The site on the flagellar protein FliS posed a problem of mixed chemistry. Its helices displayed leucines, valines and aromatic rings among polar and charged side chains, so a binder had to cover greasy surface without stranding groups that need water or a hydrogen-bond partner. All structures and binding effects described here were computed, and none was measured.

Target sequence: MSTAYSSAISAYRKATTAVPPLSAVVLLYDEVLNSVVHAACHVRDKEFEQAHVRTQKAVTILKGLRQNLDMEAGGEVSEQLLDTYSKNILALNTTIGKKDAVERYKSIAAGLLELRNAWSKMTPFSERDADMLFIDIDGTREDTPATAGSAV

Starting minibinder, 72 residues: DEDEEEEDKDEDEEEEEEMNEEQRKLARKLKEASKNPEEIKKAARVFRSDELQELLAFVLGGDNPKLFALLQ

Here is the predicted structure of the unmutated complex.
Amino acid sequence: MSTAYSSAISAYRKATTAVPPLSAVVLLYDEVLNSVVHAACHVRDKEFEQAHVRTQKAVTILKGLRQNLDMEAGGEVSEQLLDTYSKNILALNTTIGKKDAVERYKSIAAGLLELRNAWSKMTPFSERDADMLFIDIDGTREDTPATAGSAV
Amino acid sequence: DEDEEEEDKDEDEEEEEEMNEEQRKLARKLKEASKNPEEIKKAARVFRSDELQELLAFVLGGDNPKLFALLQ
């Protein structure tokens, strides 16, 4: 579409060339998690068009991770991740219409967070806490608990 | 309203429970591998590294207006 946008992608590609592979994985997982949390917030607020947009971003990233699996070099781990990403993509694509969609989004995010945190042990990134991840989903009901950790 | 969730376990809930269980097993395997540099090197081969950087750039560039500024 835009030449400036295409040029921007090329510059970002050059800047990310130095990112270690597993750090890139963690950053990609973080984008998935953020998108899923936003989708849950949107469903909670009955903003279903925006929830769909966020869900599809998460799905797109998971499809990219799945496409980037090296099935030979990664062996059994790659096979397990292929299955995991495929199941998460299906779960995301079928969640938005469910009555308990918010809880299903949280369940999906919790499982992906465990994998994200496992990868992070091989990188300089710290683990993330599930309660902190979900604070935006639960914050409308529980404004008080957020004060314990949210001095901004 | 309470407890209907226990009665209402359906195929989607079973699949999520199985998925989460498999994800926990895999996470445990990866965390154990993180204790050993040679296992970390093996883990780094799970993904094709040259394509990961392209994916990351695409993901970051799609929502980042500051990226356009870097090109100017």
């Amino acid at each position: 579409m835009s030449t400036a946008y295409s040029s921007a992608i090329s510059a970002y590609r050059k800047a990310t060339t130095a990112v270690p592979p597993l750090s890139a994985v963690v950053l990609l997982y973080d984008e998935v998690l953020n998108s899923v949390v936003h989708a849950a917030c949107h469903v909670r607020d009955k903003e279903f068009e925006q929830a769909h947009v966020r869900t599809q971003k998460a799905v797109t990233i998971l499809k990219g991770l799945r496409q980037n699996l090296d099935m030979e070099a990664g062996g059994e781990v790659s096979e397990q991740l292929l299955d995991t990403y495929s199941k998460n993509i299906l779960a995301l694509n079928t969640t938005i219409g469910k009555k308990d969609a918010v809880e299903r989004y949280k369940s999906i995010a919790a499982g992906l967070l465990e994998l994200r945190n496992a990868w992070s042990k091989m990188t300089p990134f710290s683990e993330r806490d599930a309660d902190m991840l979900f604070i935006d989903i639960d914050g409308t009901r529980e404004d008080t608990p957020a004060t314990a950790g949210s001095a901004v | 309203d309470e407890d209907e969730e226990e009665e209402d376990k359906d195929e989607d809930e079973e699949e999520e429970e199985e998925m989460n269980e498999e994800q926990r097993k895999l996470a445990r395997k990866l965390k154990e591998a993180s204790k050993n540099p040679e296992e970390i090197k093996k883990a780094a081969r799970v993904f094709r590294s040259d394509e990961l950087q392209e994916l990351l750039a695409f993901v970051l560039g799609g929502d980042n207006p500051k990226l356009f500024a870097l090109l100017q």

Each step mutated the binder and was compared with the incumbent, the best design up to that point.

## Step 1: positions 46 and 56

Due to p.Val46Arg/p.Leu56Val, the predicted interaction was severely undermined. Val46 had rested against the target's Val77 and Trp119; arginine lost the tryptophan and reached toward Gly74. In helix 3, the shorter Val56 kept the target's Ala24 and Leu28 but gave up Thr16, Val19 and Leu27. Either loss of nonpolar contact could have been costly, and the starting design stayed.

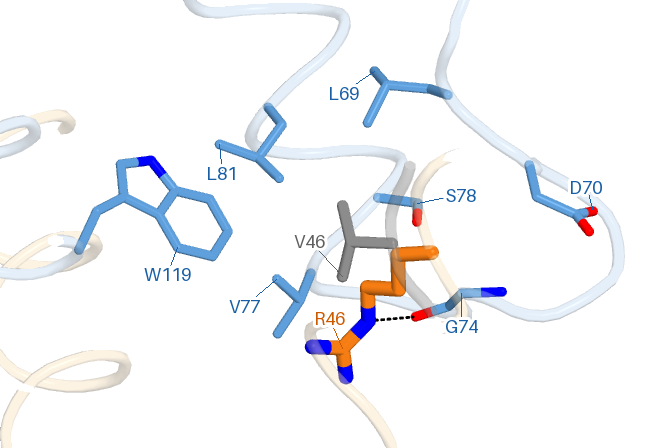
The p.Val46Arg site near the target's Gly74, Val77 and Trp119, with the old side chain gray, the new one orange and target residues blue. Here and below, any dashes link polar atoms that lie close in one sampled model; only those that persist from model to model count as bonds in the text.

## Step 2: positions 19 and 22

The computed verdict on p.Met19Arg/p.Glu22Leu was improved binding. In helix 1, Arg19 lay against the target's Lys87 and Asn88, as methionine had. Glu22 had lacked a steady partner, whereas leucine settled among the target's Gln80, Asp83, Thr84 and Lys87. Polar residues have carbon-rich stems that a leucine can cover, which may explain the gain, although neither mutation was tested alone. Both were carried forward.

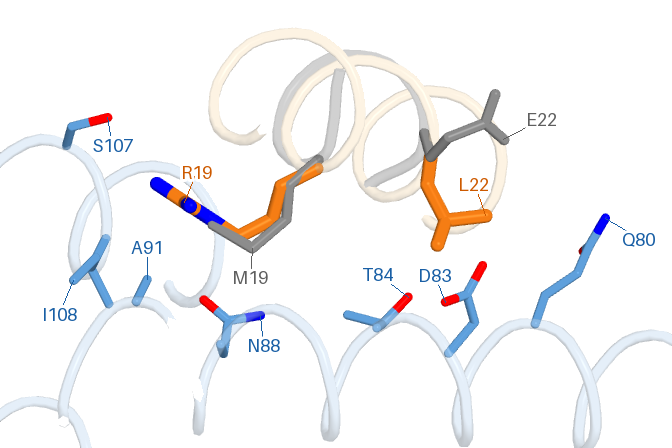
The p.Met19Arg/p.Glu22Leu sites with the target's Gln80, Asp83, Thr84 and Asn88.

## Step 3: positions 19, 54 and 66

In the prediction, p.Arg19Gln/p.Glu54Ala/p.Lys66Met seemed to hurt binding. Gln19 kept the target's Lys87 but lost Asn88, and the binder's Leu22 slipped off the target's Gln80 and Asp83. Positions 54 and 66 had little contact before or after, so I suspect the loosening along helix 1. The incumbent stood.

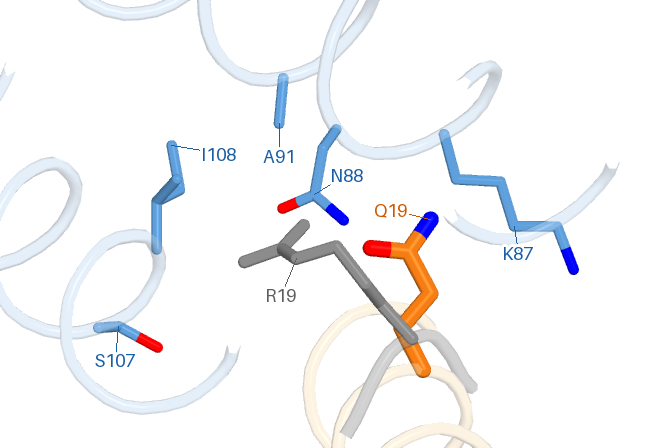
The p.Arg19Gln site beside the target's Lys87 and Asn88.

## Step 4: positions 16 and 60

Modeling suggested that, upon p.Glu16Thr/p.Leu60Ile, the binder retained its affinity. Threonine gave up the hydrogen bond from Glu16 to the target's Ser107, apparently a dispensable one. At the end of helix 3, isoleucine met the target's Tyr12 as leucine had. Neither mutation was kept.

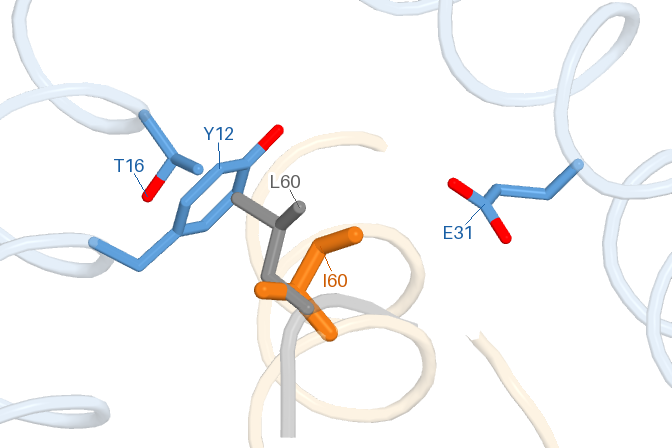
The p.Leu60Ile site near the target's Tyr12.

## Step 5: positions 20 and 60

With p.Asn20Gln/p.Leu60Met, the modeled interaction was essentially undisturbed. The longer Gln20 formed a hydrogen bond to the target's Ser107, which asparagine had only brushed. Met60 left the target's Tyr12 and merely grazed Glu31. The effects were either small or offsetting, and the incumbent remained.

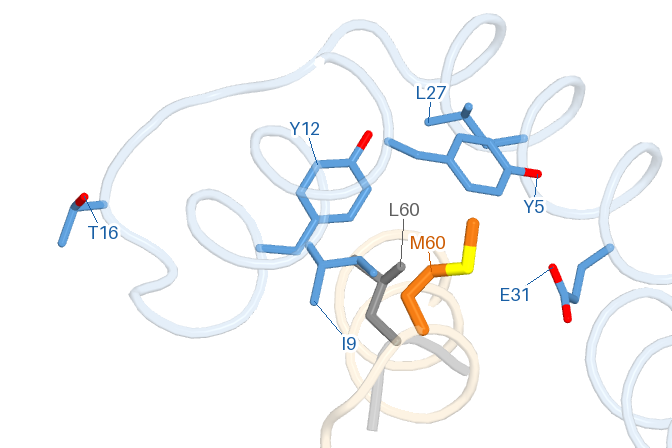
The p.Leu60Met site with the target's Tyr12 and Glu31.

## Step 6: positions 48, 51 and 53

The predicted verdict on p.Arg48Leu/p.Glu51Ser/p.Gln53Leu was unchanged binding. In the binder's loop, Leu48 lost arginine's hydrogen bonds to the backbone of the target's Gln67 and Leu69, but preserved the main-chain bond with Asn68 and the contact with Asp70. Leu53 dropped a bond to the backbone of the target's Val19, while position 51 stayed marginal. Those side-chain bonds looked replaceable, but nothing was adopted.

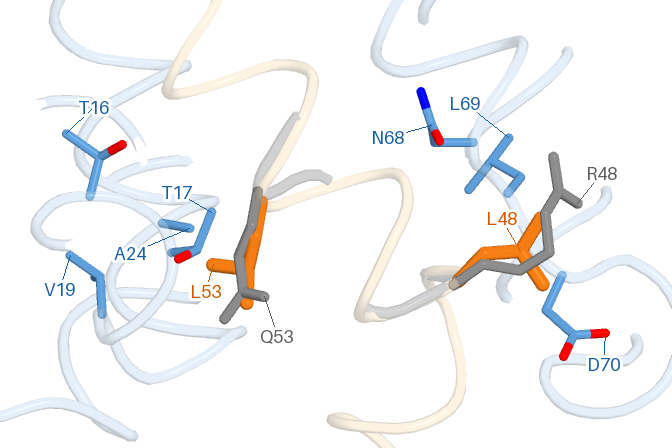
The p.Arg48Leu/p.Gln53Leu sites with the target's Val19, Asn68, Leu69 and Asp70.

## Step 7: positions 23, 47 and 52

As modeled, p.Gln23Glu/p.Phe47His/p.Leu52Ile seemed to help binding. Like phenylalanine, the loop's His47 nestled among the target's Val25, Leu65, Leu69, Tyr85 and Trp119, but it added a hydrogen bond to Tyr85 while losing contact with Asn68. A ring bearing nitrogen plausibly suits a greasy pocket containing a hydroxyl.

Ile52 kept the target's Ala24 and Leu28, trading Pro21 and Val25 for Leu65. Glu23 reproduced glutamine's contacts, including the hydrogen bond to the target's Asn88. The credit could not be divided, and all three mutations entered the incumbent.

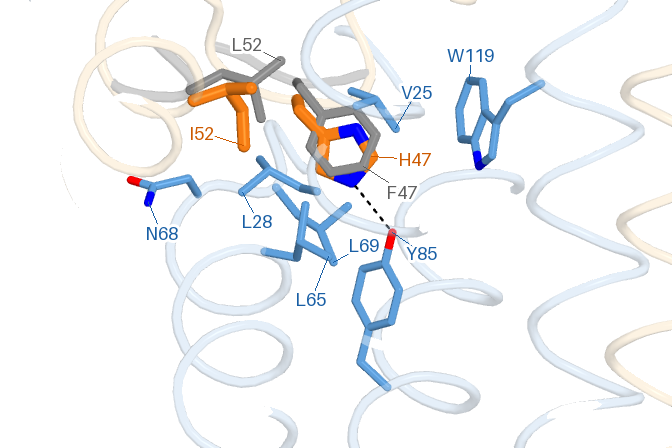
The p.Phe47His/p.Leu52Ile sites among the target's Val25, Leu28, Leu65, Tyr85 and Trp119.

## Step 8: positions 26, 31 and 41

Upon p.Leu26Ile/p.Lys31Arg/p.Lys41Glu, the binder was predicted to retain its affinity. Ile26 met the same target residues as leucine: Gln80, Leu81 and Leu115. Arg31 stayed against the target's Ala118 and added a salt bridge to Glu127, perhaps too exposed to water to pay off. Position 41 had no lasting contact with either charge. The incumbent was kept.

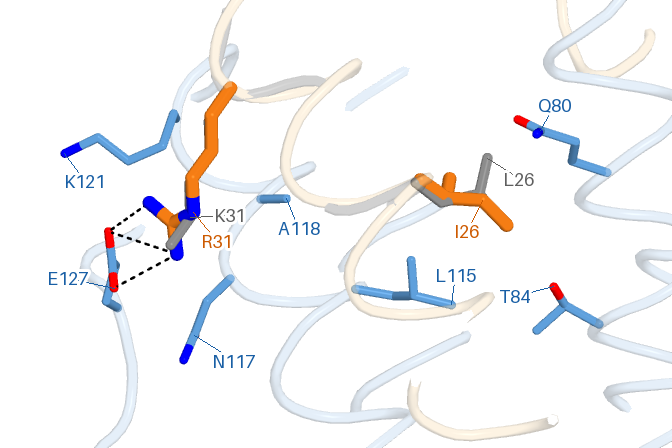
The p.Leu26Ile/p.Lys31Arg sites with the target's Gln80, Leu115, Ala118 and Glu127.

## Step 9: positions 16, 51 and 66

After p.Glu16Lys/p.Glu51Gly/p.Lys66Arg, the computed interaction was largely undisturbed. Lys16 lost the bond to the target's Ser107, Gly51 eased off Asn68, and Arg66 only skimmed Glu31 and Asn34. The binder's Asp10 replaced Asp12 beside the target's Lys98 and Arg104, suggesting that this acidic stretch could shift freely. These mutations were set aside.

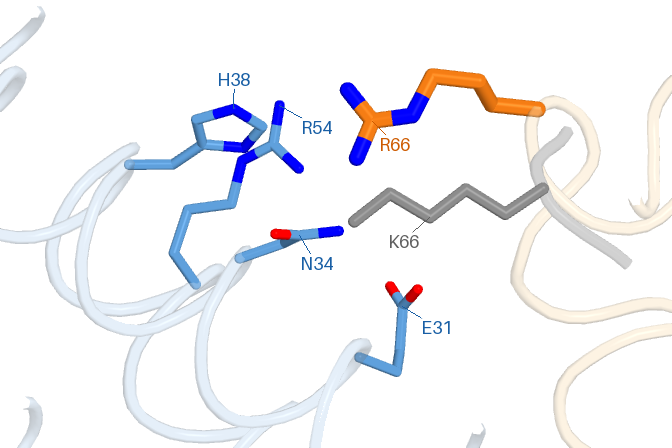
The p.Lys66Arg site near the target's Glu31 and Asn34, with the old binder overlaid on the new pose.

## Step 10: positions 7, 31 and 70

The modeled verdict on p.Glu7Lys/p.Lys31Arg/p.Leu70Val was unchanged binding. Arg31 again bridged to the target's Glu127 without evident benefit. Positions 7 and 70, near the binder's two ends, held no steady contact before or after. The incumbent continued.

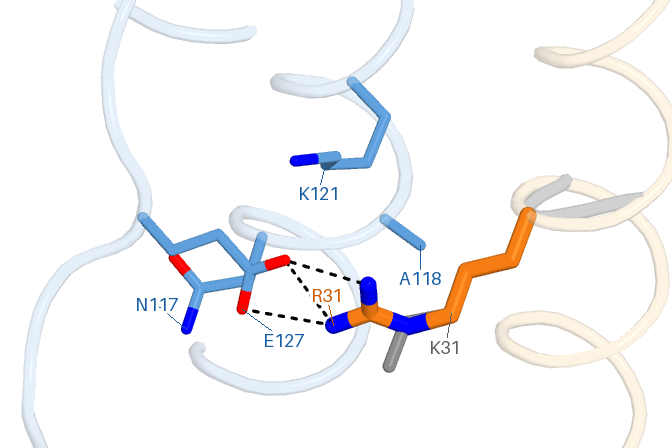
The p.Lys31Arg site with the target's Ala118 and Glu127.

## Step 11: positions 22 and 52

In the calculation, p.Leu22Ile/p.Ile52Asp seemed to hurt binding badly. No reliable bound arrangement emerged, so the new contacts were unknown. Ile52 had sat against the target's Ala24, Leu28 and Leu65, where a carboxylate would shed water without finding a partner. That seems a likelier cause than the conservative swap beside the target's Thr84, though both mutations were discarded together.

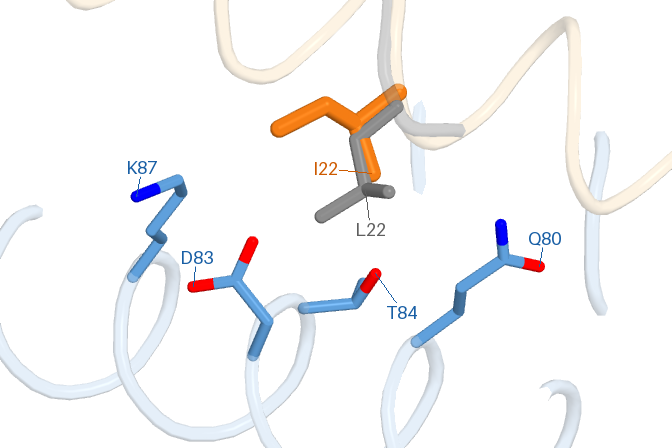
The p.Leu22Ile site with the target's Gln80, Asp83, Thr84 and Lys87.

## Step 12: positions 25, 60 and 67

Modeling indicated that, upon p.Lys25Leu/p.Leu60Asn/p.Leu67Met, the binder held about the same affinity. Position 25 still only grazed the target's Gln80, and position 67 remained unengaged. Asn60 abandoned the target's Tyr12 and Glu31; with isoleucine and methionine also tolerated, this position apparently contributed little. The incumbent stayed.

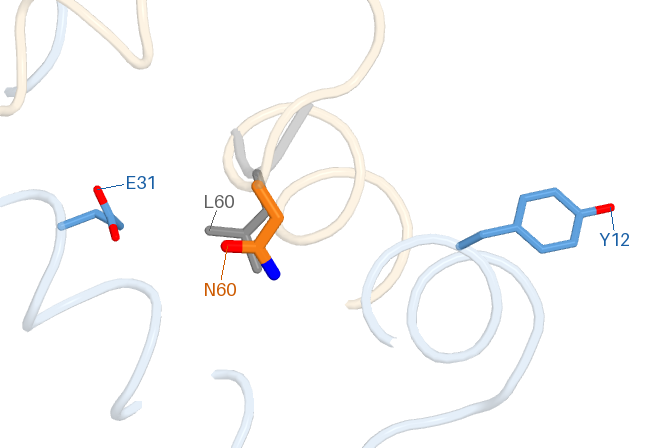
The p.Leu60Asn site near the target's Tyr12 and Glu31.

## Step 13: positions 23 and 48

Due to p.Glu23Met/p.Arg48Ala, the predicted interaction was undermined. Met23 added contact with the target's Leu112 but could not keep the hydrogen bond to Asn88 that glutamine and glutamate had both made. Ala48 retained the main-chain bond to the target's Asn68 but lost both the salt bridge and the packing with Asp70. Since leucine had been tolerated at 48, lost bulk there or the missing bond at 23 seemed likelier causes than lost charge. Neither mutation was retained.

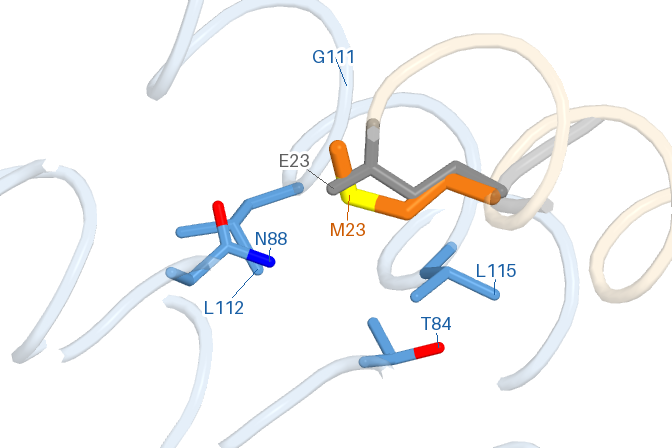
The p.Glu23Met site among the target's Thr84, Asn88, Leu112 and Leu115.

## Step 14: positions 24 and 70

The computed verdict on p.Arg24Ala/p.Leu70Val was unchanged binding. Arg24 had made only glancing contact with the target's Glu114, as did alanine, so there was probably little to lose. Position 70 again found no regular partner, and the incumbent remained.

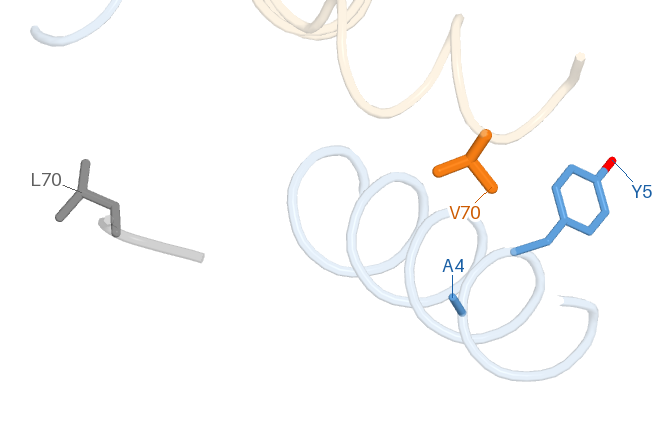
The p.Leu70Val site with the target's Ala4 and Tyr5, the old binder overlaid on the new pose.

## Step 15: positions 19 and 40

In the model, p.Arg19Lys/p.Ile40Pro seemed to hurt binding greatly. Lys19 stayed against the target's Lys87 and Asn88, bonding to Asn88 instead of Ser107, and Pro40 still touched the target's Met122. Such modest contact changes did not explain the drop. Proline lacks an amide hydrogen and may have strained the binder's helix 2, but it was not tested alone. The incumbent stood.

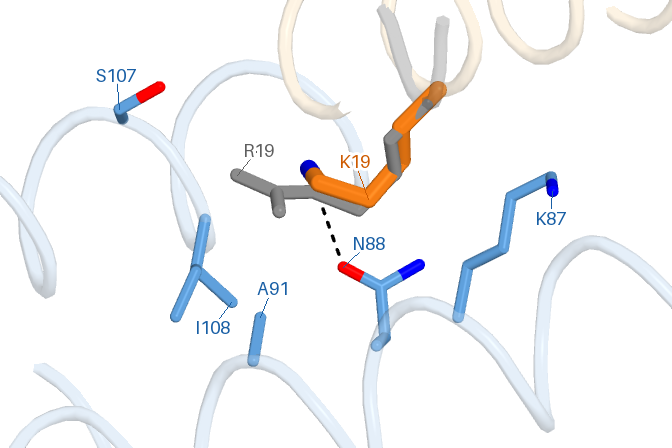
The p.Arg19Lys site with the target's Lys87, Asn88 and Ser107.

## Step 16: positions 12, 26 and 52

Modeling suggested that, upon p.Asp12Leu/p.Leu26Phe/p.Ile52Glu, the binder lost much of its affinity. The complex could not be placed with confidence. Leu12 could not replace aspartate's salt bridges to the target's Lys98 and Arg104, and Phe26 may have crowded the target's Leu81 and Leu115. Glu52 again put an acid at the hydrophobic position facing the target's Leu28 and Leu65, the feature shared with step 11. None was carried forward.

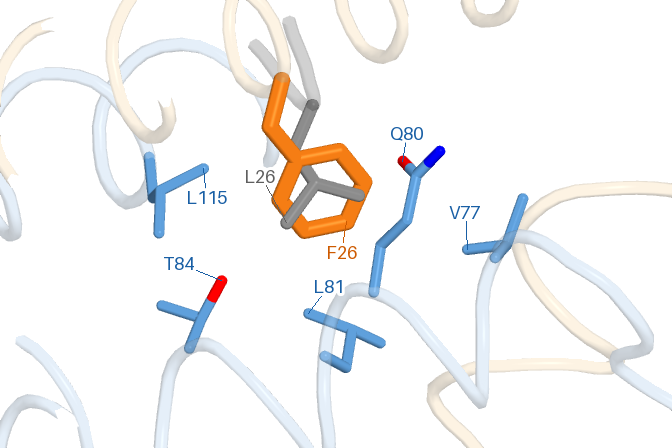
The p.Leu26Phe site among the target's Gln80, Leu81 and Leu115.

## What the target wanted

The best design came from step 7 and carried p.Met19Arg/p.Glu22Leu/p.Gln23Glu/p.Phe47His/p.Leu52Ile. It had a confidently modeled interface and was predicted to bind better than the start.

Final sequence: DEDEEEEDKDEDEEEEEERNELERKLARKLKEASKNPEEIKKAARVHRSDEIQELLAFVLGGDNPKLFALLQ

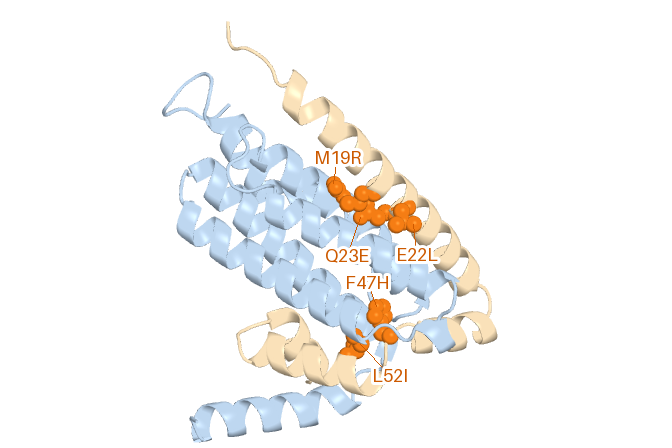
The final complex, with the target pale blue, the binder pale orange and side chains differing from the start as orange spheres.

The predictions favored a hydrophobic center with a few well-placed polar groups. In the binder's helix 1, that meant Arg19 and Leu22 over the target's Thr84 to Asn88 stretch, a hydrogen-bonding residue at 23 for Asn88, and leucine or isoleucine at 26. Binder Leu30, never varied, covered the target's Trp119 and Met122. Further along, the preferred binder residues were Val46 against the target's Trp119, His47 bonding to Tyr85, a sizeable side chain at 48 beside Asp70, and aliphatic residues at 52 and 56 around Leu28.

Binder positions 16, 24, 31, 51 and 60 tolerated change, and an extra peripheral salt bridge brought no predicted gain. The predictions argued most consistently against acids at 52. Arginine at 46, valine at 56, proline at 40 and the pairing of Met23 with Ala48 also looked worth avoiding, although no individual mutation was isolated.